The target is the OB domain-containing protein from Bowdeniella, and the binder is an antibody Fv. Prefixes mark the binder's chains, H: for heavy and L: for light; residues without a prefix belong to the target. Numbering runs sequentially along each chain shown.

Target sequence: MATSTQHGLPIAEVHPRMRARVAGRVSAVTYRPESRNPQLRARLTDSSGSLDLVFHGRREIAGITPGRHLIATGTVYEENGDIVIFDPEYRLLPSGSLDL

Starting design: VH: DVQLQESGPSLVKPSQTLSLTCSVTGDLGRSKILSWIRKFPGNRLEYMGYVTDSGYPRYNPSLKSRISITRDTSKNQYYLDLNSVTTEDTATYYCANRTLDYWGQGTLVTVSA VL: DIVLTQSPATLSVTPGNSVSLSCRASQSVDEFLHWYQQKSHESPRLLIKFASTLVSGIPSRFSGSGSGTDFTLSINSVETEDFGMYFCQQHRKVLRTFGGGTKLEIK

Computed backbone of the complex, before any changes:
Amino acid sequence: MATSTQHGLPIAEVHPRMRARVAGRVSAVTYRPESRNPQLRARLTDSSGSLDLVFHGRREIAGITPGRHLIATGTVYEENGDIVIFDPEYRLLPSGSLDL
Amino acid sequence: DVQLQESGPSLVKPSQTLSLTCSVTGDLGRSKILSWIRKFPGNRLEYMGYVTDSGYPRYNPSLKSRISITRDTSKNQYYLDLNSVTTEDTATYYCANRTLDYWGQGTLVTVSA
Amino acid sequence: DIVLTQSPATLSVTPGNSVSLSCRASQSVDEFLHWYQQKSHESPRLLIKFASTLVSGIPSRFSGSGSGTDFTLSINSVETEDFGMYFCQQHRKVLRTFGGGTKLEIK
């Protein structure tokens, strides 16, 4: 099965310490408004798996809602056994524009 | 705390399909990925590919359409099928986790007429 | 494919002496280079990940260094249980590749 390089790596193929470009659909969004360091967490999902995009200092980001397709780029970290990208560069895509 | 065990025939005839099973006891961890690796006579190691619990596979291009890696999540088993084998597919076959730090014991498969 | 060239192919050493094993990549793999030991009739054992990070449970006489294309595995004061094959492996690209190995044997 060929990997599409047009949209980035499958989420299953990223690992900590790499700078990666991934694409997928936002499957969940969580905001913690009462923390000292408030976070917006968006779970990005493709056909291979999922990871969290974590944005600091924002209550919400226009367009980052469940169902949105986007491309994100950043350094991959491991947080409590989860794969995350903190404060990624991202580009929102029209809903349903990716083959997932 | 995780154990991997390969099983299957030790002798396969040329042109047949080599079929192996990896049985997993315990937890492969987050992002359950199972890899297949083989070691040829002469100690050359080759990464063959992986499959995720969601069924997403990735294969070494050198194996192209000959290889299929699949899984049965209800049995916690993962499968390797290699079609149209030749004597050059004689190797010890291993399964391993995502980071290749847990490996099965390996199973020698000989391809011989 | 990224080719990993290990040298020497065979290294004979008297226990107690120190050795260094070389792995050279055909293109940069950054820090995404890992070292394995494989003894006869055993599965590979991860020693060093990300070029220099010692895996938990591996003796401190093992260490790794390098980045980019040139990597070294060092064993300070080789012990008799250290004899066997050593492989480097890169995961900079999705297609993981292994070096041809260095056999460490008793002199």
């Amino acid at each position: 099965m060929a990997t599409s390089t047009q949209h980035g790596l499958p989420i299953a193929e990223v690992h900590p310490r790499m700078r990666a470009r991934v694409a997928g659909r936002v499957s969940a969004v969580t905001y913690r408004p009462e923390s000292r360091n408030p976070q917006l967490r968006a779970r990005l999902t493709d056909s291979s798996g999922s990871l969290d995009l974590v944005f600091h200092g924002r209550r919400e980001i226009a367009g980052i809602t469940p169902g949105r397709h986007l491309i994100a780029t950043g350094t991959v970290y491991e947080e409590n056994g989860d794969i995350v990208i903190f404060d990624p560069e991202y580009r929102l895509l029209p809903s349903g524009s990716l083959d997932l | 705390d995780v154990q991997l065990q390969e099983s299957g025939p030790s002798l396969v005839k040329p042109s047949q399909t080599l079929s192996l099973t990896c049985s997993v006891t315990g937890d492969l961890g987050r992002s359950k990925i199972l890899s297949w690796i083989r070691k040829f006579p002469g100690n050359r190691l080759e990464y063959m590919g992986y499959v995720t619990d969601s069924g997403y596979p990735r294969y070494n291009p050198s194996l192209k359409s000959r290889i299929s890696i699949t899984r049965d999540t209800s049995k916690n088993q993962y499968y390797l099928d290699l079609n149209s084998v030749t004597t050059e597919d004689t190797a010890t076959y291993y399964c391993a986790n995502r980071t290749l730090d847990y490996w099965g014991q390996g199973t020698l498969v000989t391809v011989s007429a | 494919d990224i080719v990993l060239t290990q040298s020497p192919a065979t290294l004979s050493v008297t226990p107690g002496n120190s050795v260094s094993l070389s792995c050279r990549a055909s293109q940069s793999v950054d820090e995404f280079l890992h070292w394995y030991q494989q003894k006869s009739h055993e599965s590979p054992r991860l020693l060093i990940k990300f070029a220099s990070t010692l895996v938990s449970g591996i003796p401190s006489r093992f260490s790794g260094s390098g980045s980019g294309t040139d990597f070294t595995l060092s064993i300070n004061s080789v012990e008799t249980e250290d004899f066997g094959m050593y492989f480097c492996q890169q995961h900079r690209k999705v297609l993981r590749t292994f070096g041809g190995g260095t056999k460490l044997e008793i002199k």

Every structure and every binding effect described here is a computer prediction; nothing has been measured at the bench.

In the starting model, the heavy chain covers a short helix and nearby loops. H:Ile33 packs on Ala12, H:Tyr50 and H:Arg58 engage Glu13, H:Tyr56 rests on Pro10 and Ser48, and H:Arg30 pairs with Asp82. H:Ser54 and H:Arg98 hydrogen-bond to the target's backbone. The light chain covers the neighbouring stretch: L:Phe32, L:Phe50 and L:Glu31 meet Arg17, L:His91 sits on His15, and L:Val94 touches Glu13. This design is the first reference.

## Round 1: H:Tyr56Ala + H:Arg58Phe

Would you expect H:Tyr56Ala + H:Arg58Phe to destabilise the binder–target complex?

Prediction: Yes, the complex is likely destabilised, and the reference stays. H:Tyr56 packs on Pro10 and Ser48, while H:Arg58 forms a salt bridge with Glu13. The new side chains cannot be placed reliably. Probably the pair gives up both aromatic surface and a useful positive charge, though their shares cannot be separated.

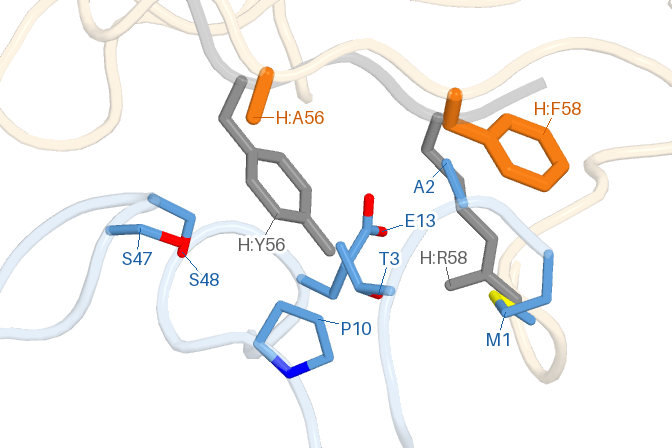
H:Tyr56Ala and H:Arg58Phe near Pro10, Glu13 and Ser48, with the old side chains gray, the new ones orange and the target blue. Dashes in these pictures mark polar contacts in a single prediction; the text follows the consensus of the predictions, so the two can differ.

## Round 2: L:Phe50Leu + L:His91Ile

Describe the change in predicted affinity resulting from L:Phe50Leu + L:His91Ile.

Prediction: Predicted affinity falls, so the reference is kept. L:Phe50 packs on Arg17; L:His91 packs on His15 and hydrogen-bonds to it through its own backbone. The replacements have no dependable modelled position. Both mutations remove an aromatic ring, which may be the shared weakness.

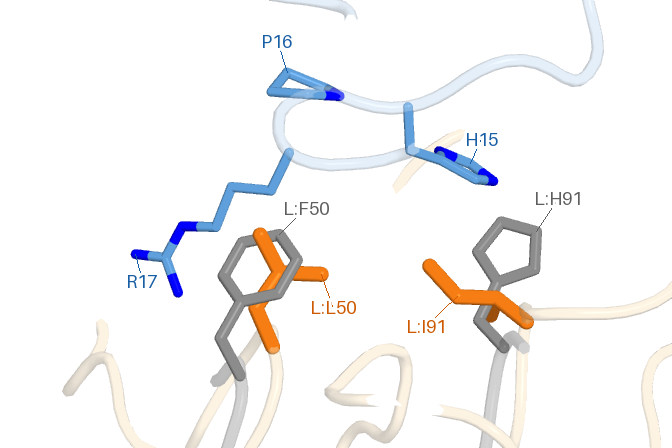
L:Phe50Leu and L:His91Ile beside His15, Pro16 and Arg17.

## Round 3: H:Tyr56Lys

Answer with up, down, or flat: how does the H:Tyr56Lys variant affect binding?

Prediction: Down, relative to the unchanged reference, which remains in place. This mutation stands alone, so the predicted loss belongs to position 56. Tyrosine packs on Pro10 and Ser48; lysine's placement is uncertain. A flexible charged chain is probably a poor substitute for an aromatic ring here.

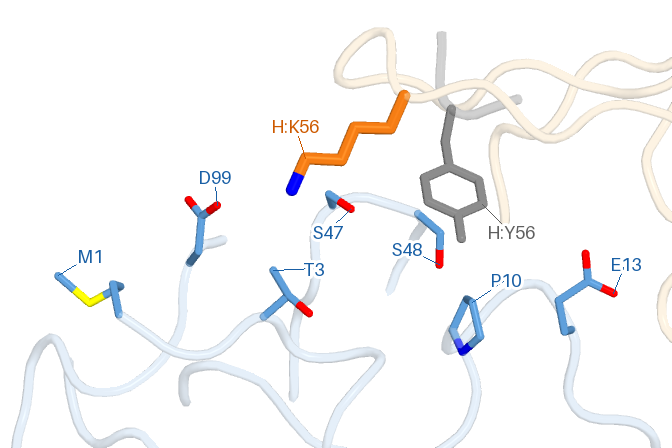
H:Tyr56Lys near Pro10, Ser47 and Ser48.

## Round 4: H:Arg30Ser + H:Tyr50Ser + H:Arg58Leu

Does H:Arg30Ser + H:Tyr50Ser + H:Arg58Leu render the binder less effective at binding the target?

Prediction: Yes, less effective, and the reference carries on. H:Arg30 has a salt bridge with Asp82 but lies close to the like-charged Arg43. H:Tyr50 packs on and hydrogen-bonds to Glu13, which H:Arg58 also pairs with. None of the replacements is placed with confidence. Weaker engagement of Glu13 is a likely cause, but the three mutations are not separated.

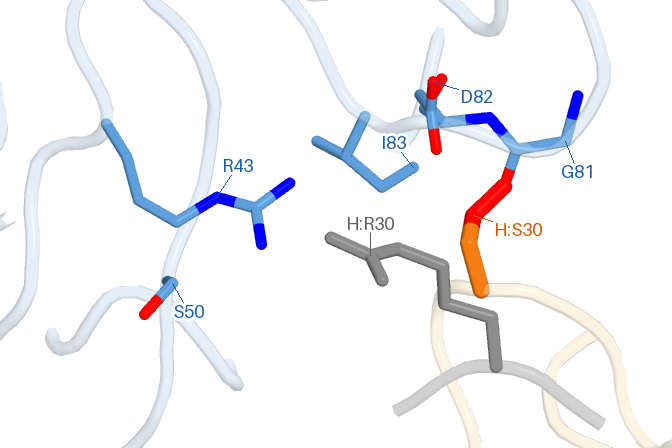
H:Arg30Ser near Arg43, Asp82 and Ile83.

## Round 5: H:Ser54Asp + H:Tyr56Asn + L:Thr53Leu

In which direction does H:Ser54Asp + H:Tyr56Asn + L:Thr53Leu push binding?

Prediction: Downward, so the reference does not change. The side chain of H:Ser54 hydrogen-bonds to the backbone of Ser47, H:Tyr56 packs on Pro10 and Ser48, and L:Thr53 only grazes Arg17. The new contacts are unclear. Asparagine offers much less surface than tyrosine, which may contribute to the predicted loss.

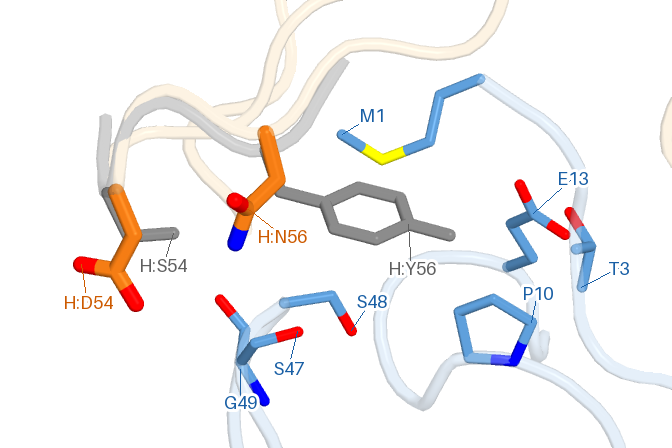
H:Ser54Asp and H:Tyr56Asn near Pro10, Ser47 and Ser48, with the variant laid onto the earlier design's pose.

## Round 6: L:His91Phe

Would you expect L:His91Phe to destabilise the binder–target complex?

Prediction: No, the complex is likely stabilised, and this variant becomes the reference. Both side chains pack on target His15, although the backbone hydrogen bond seen with L:His91 is not registered in this model. Elsewhere, H:Tyr56 gains packing on Ser47. Phenylalanine's larger, nonpolar ring probably suits the packing against His15.

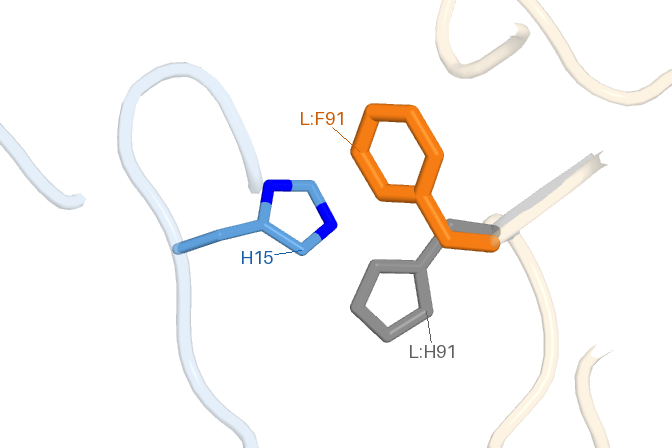
L:His91Phe against target His15.

## Round 7: H:Ser31Gly + H:Thr52Ser + L:Thr53Glu

Describe the change in predicted affinity resulting from H:Ser31Gly + H:Thr52Ser + L:Thr53Glu.

Prediction: Predicted affinity rises, and all three mutations enter the reference. H:Ser31 has no steady contact, and H:Gly31 merely brushes Ser50. H:Thr52 makes slight contact with Ala12 and Ser48, whereas H:Ser52 hydrogen-bonds to the backbone of Ser48. L:Thr53 grazes Arg17; L:Glu53 forms a salt bridge with it. H:Arg30 also gains packing on Arg43, and H:Ser54 a hydrogen bond to Ser48's backbone. The new charge pairing may help, but credit stays shared.

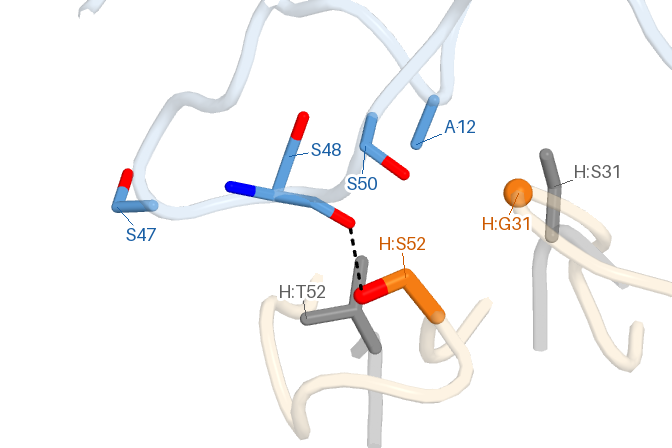
H:Ser31Gly and H:Thr52Ser near Ala12, Ser48 and Ser50.

## Round 8: H:Arg30Ser + H:Ser52Thr + L:Phe91His

Answer with up, down, or flat: how does the H:Arg30Ser + H:Ser52Thr + L:Phe91His variant affect binding?

Prediction: Down, by a large margin, so the reference stands. H:Arg30 now pairs with Asp52 and Asp82 despite nearby Arg43; H:Ser52 hydrogen-bonds to Ser48's backbone; L:Phe91 packs on His15 and also hydrogen-bonds to it through its own backbone. The replacements cannot be placed reliably. Losing the arginine's charge pairing may matter, but the combination hides each mutation's share.

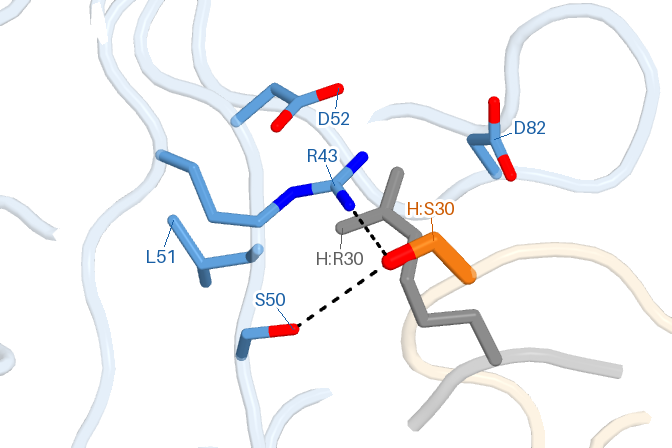
H:Arg30Ser near Arg43, Asp52 and Asp82.

## Round 9: H:Arg58Tyr

Does H:Arg58Tyr render the binder less effective at binding the target?

Prediction: Yes, far less effective, and the reference is retained. H:Arg58 forms a salt bridge with Glu13, while H:Tyr58 keeps no steady target contact. With only one mutation, the predicted loss belongs to this position. Tyrosine lacks the positive charge that likely makes arginine valuable beside Glu13.

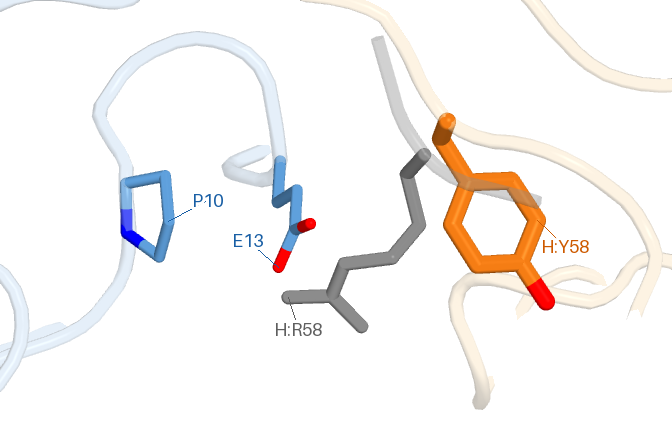
H:Arg58Tyr near Pro10 and Glu13.

## Round 10: H:Arg58Leu + L:Phe32Leu + L:Phe50Ile

In which direction does H:Arg58Leu + L:Phe32Leu + L:Phe50Ile push binding?

Prediction: Downward, and steeply; the reference remains. H:Arg58 pairs with Glu13, L:Phe32 packs on His15, Arg17 and Met18, and L:Phe50 packs on Arg17. The new side chains lack dependable positions. Leucine cannot replace arginine's charge, a probable part of the loss, but the light-chain mutations may contribute too.

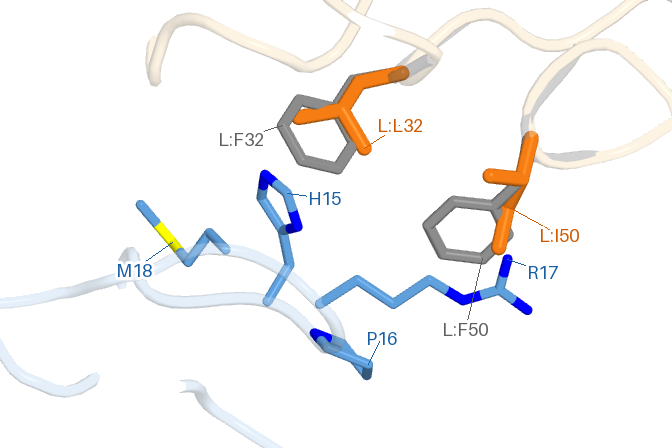
L:Phe32Leu and L:Phe50Ile near His15, Arg17 and Met18, with the variant laid onto the earlier design's pose.

## Round 11: L:Phe32Tyr + L:Phe50Tyr + L:Val94Leu

Would you expect L:Phe32Tyr + L:Phe50Tyr + L:Val94Leu to destabilise the binder–target complex?

Prediction: Yes, the complex is likely strongly destabilised, and the reference holds. The two phenylalanines pack around His15, Arg17 and Met18, and L:Val94 packs on Glu13. Tyrosine keeps the aromatic ring, so loss of aromaticity cannot explain this result. The added polar hydroxyls may fit poorly, but the uncertain new contacts do not settle it.

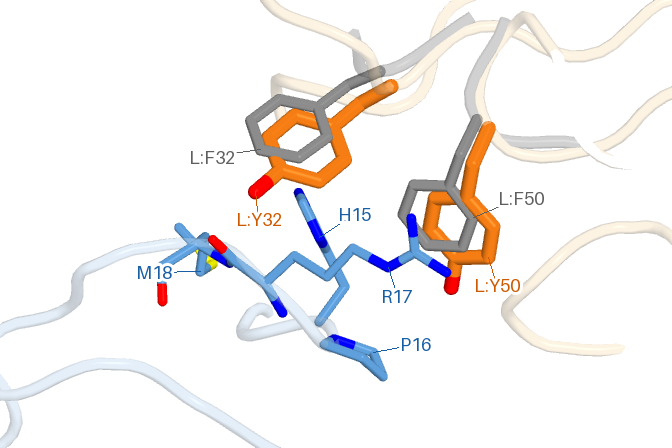
L:Phe32Tyr and L:Phe50Tyr near His15, Arg17 and Met18, with the variant laid onto the earlier design's pose.

## Round 12: H:Ser52Met + H:Arg58Asp + H:Arg98Thr

Describe the change in predicted affinity resulting from H:Ser52Met + H:Arg58Asp + H:Arg98Thr.

Prediction: Predicted affinity falls sharply, leaving the reference as it was. H:Ser52 and H:Arg98 hydrogen-bond to the backbones of Ser48 and Val14, and H:Arg58 pairs with Glu13. The replacements are not placed with confidence. Aspartate puts a negative charge where Glu13 favours a positive one, a likely but not isolated cause.

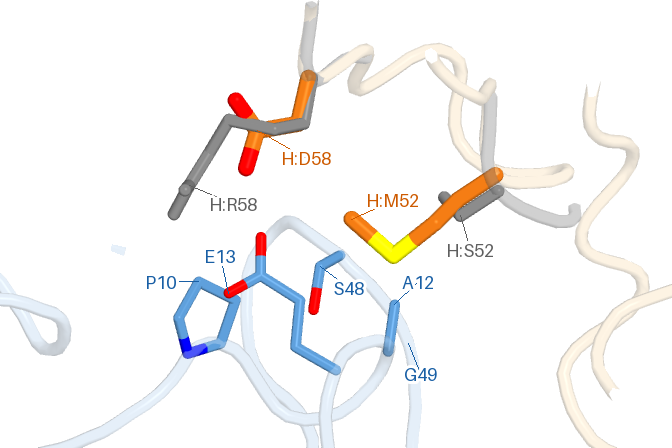
H:Ser52Met and H:Arg58Asp near Ala12, Glu13 and Ser48, with the variant laid onto the earlier design's pose.

## Round 13: H:Arg30Ser + H:Thr99Tyr + L:Val55Glu

Answer with up, down, or flat: how does the H:Arg30Ser + H:Thr99Tyr + L:Val55Glu variant affect binding?

Prediction: Up, and the trio joins the reference. H:Arg30 gives up its salt bridges with Asp52 and Asp82, along with its closeness to Arg43. H:Ser30 instead hydrogen-bonds to Glu78 and Gly81's backbone and packs on Ile83. H:Thr99 has no steady contact; H:Tyr99 packs on His15 and Pro16 and hydrogen-bonds to Glu78. Position L:55 has no steady contact before or after. H:Arg98 gains a hydrogen bond to Ile11's backbone and packing on Ala12, while H:Ser54 loses its bond to Ser48's backbone. Tyrosine's added surface may help, but no mutation is isolated.

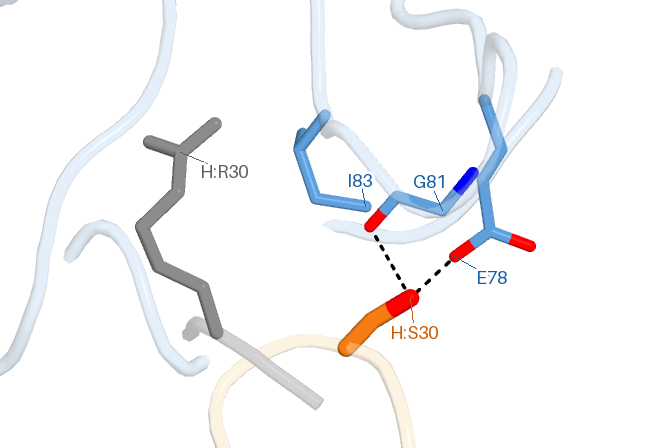
H:Arg30Ser near Glu78, Gly81 and Ile83, with the old binder laid onto the new pose.

## Round 14: L:Glu53Asp + L:Val94Tyr

Does L:Glu53Asp + L:Val94Tyr render the binder less effective at binding the target?

Prediction: No, more effective, and both mutations become part of the reference. L:Asp53 preserves the salt bridge with Arg17, and L:Tyr94 still packs on Glu13, as valine does. H:Ser30 loses its hydrogen bonds to Glu78 and Gly81. Tyrosine's larger surface may help, but the listed contacts do not fully explain the gain.

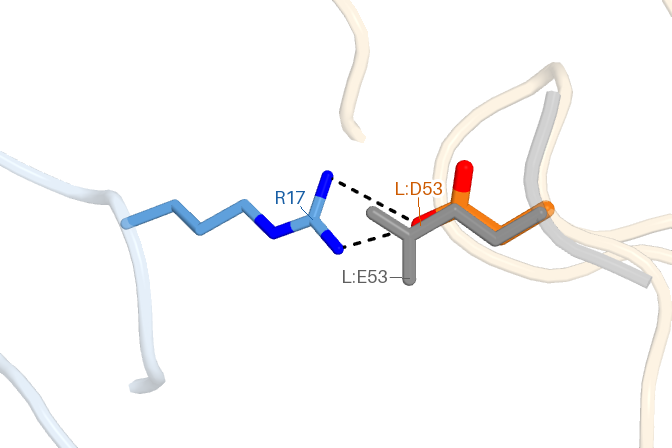
L:Glu53Asp beside Arg17.

## Round 15: L:Phe91Tyr

In which direction does L:Phe91Tyr push binding?

Prediction: Nowhere; it stays about level, and the reference keeps phenylalanine. Both residues pack on His15 and hydrogen-bond to it through their own backbone. The extra hydroxyl probably adds little because the aromatic packing is already present.

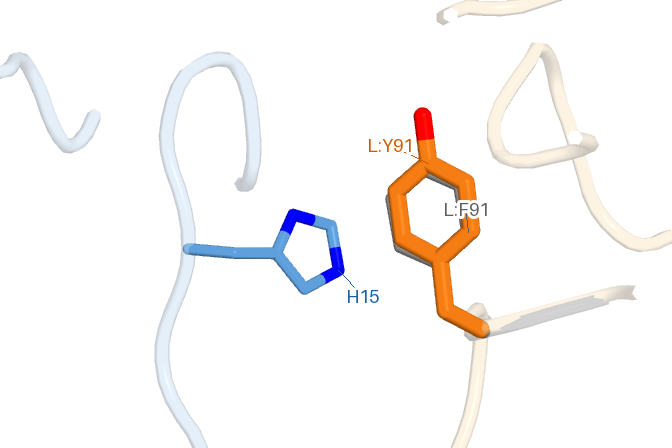
L:Phe91Tyr against target His15.

## Round 16: L:Asp53Thr

Would you expect L:Asp53Thr to destabilise the binder–target complex?

Prediction: No, complex stability likely stays about the same, and the reference keeps aspartate. L:Asp53 forms a salt bridge with Arg17; L:Thr53 hydrogen-bonds to it instead. A polar contact probably compensates for the lost charge pairing.

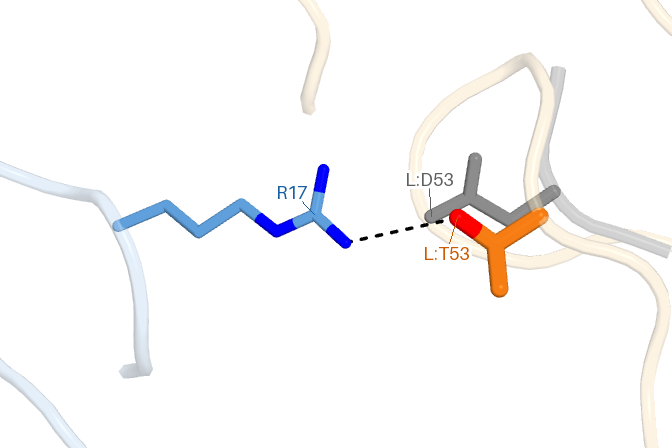
L:Asp53Thr beside Arg17.

## What this target wants from a binder

The best design overall is the reference set in Round 14, predicted to bind far better than the starting design.

Final design: VH: DVQLQESGPSLVKPSQTLSLTCSVTGDLGSGKILSWIRKFPGNRLEYMGYVSDSGYPRYNPSLKSRISITRDTSKNQYYLDLNSVTTEDTATYYCANRYLDYWGQGTLVTVSA VL: DIVLTQSPATLSVTPGNSVSLSCRASQSVDEFLHWYQQKSHESPRLLIKFASDLESGIPSRFSGSGSGTDFTLSINSVETEDFGMYFCQQFRKYLRTFGGGTKLEIK

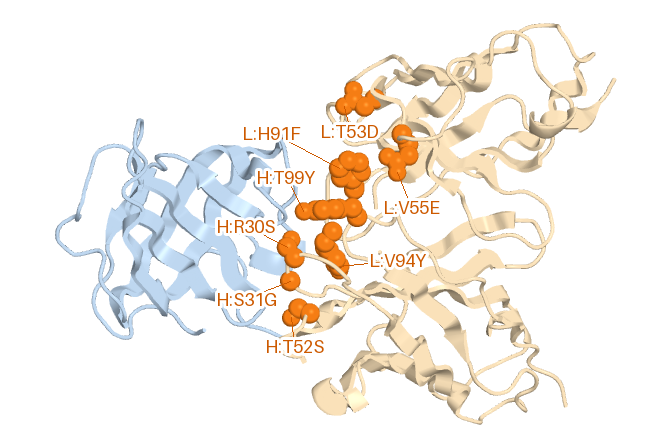
The whole final complex, with the target pale blue, the binder pale orange and the side chains that differ from the start shown as orange spheres.

The predictions favor a positive charge facing Glu13. H:Arg58 is the clearest case: tyrosine alone costs much of the predicted binding, and phenylalanine, leucine and aspartate appear only in losing combinations. They also favor an aromatic residue at H:56, over Pro10 and the neighbouring serines. Lysine alone is predicted to be worse there, and alanine and asparagine fare poorly in company.

Against His15, a phenylalanine or tyrosine at L:91 looks preferable to histidine. Phenylalanine at L:32 and L:50 is best left alone around Arg17, although its replacements were never tested singly. Near Arg17, L:53 accepts aspartate or threonine about equally, so a polar contact seems sufficient and a full charge optional.

Other lessons are more tentative. Small serines at H:52 and H:54 suit hydrogen bonds to the Ser47–Ser48 backbone, and H:Arg98 reaches the backbone of the Ile11–Val14 stretch. Tyrosines at H:99 and L:94 arrive in winning combinations, without individual proof. H:Arg30Ser appears in both losing and winning sets, so its value seems to depend on its companions. The main things to avoid are losing the positive charge beside Glu13 and stripping aromatic surface from H:56.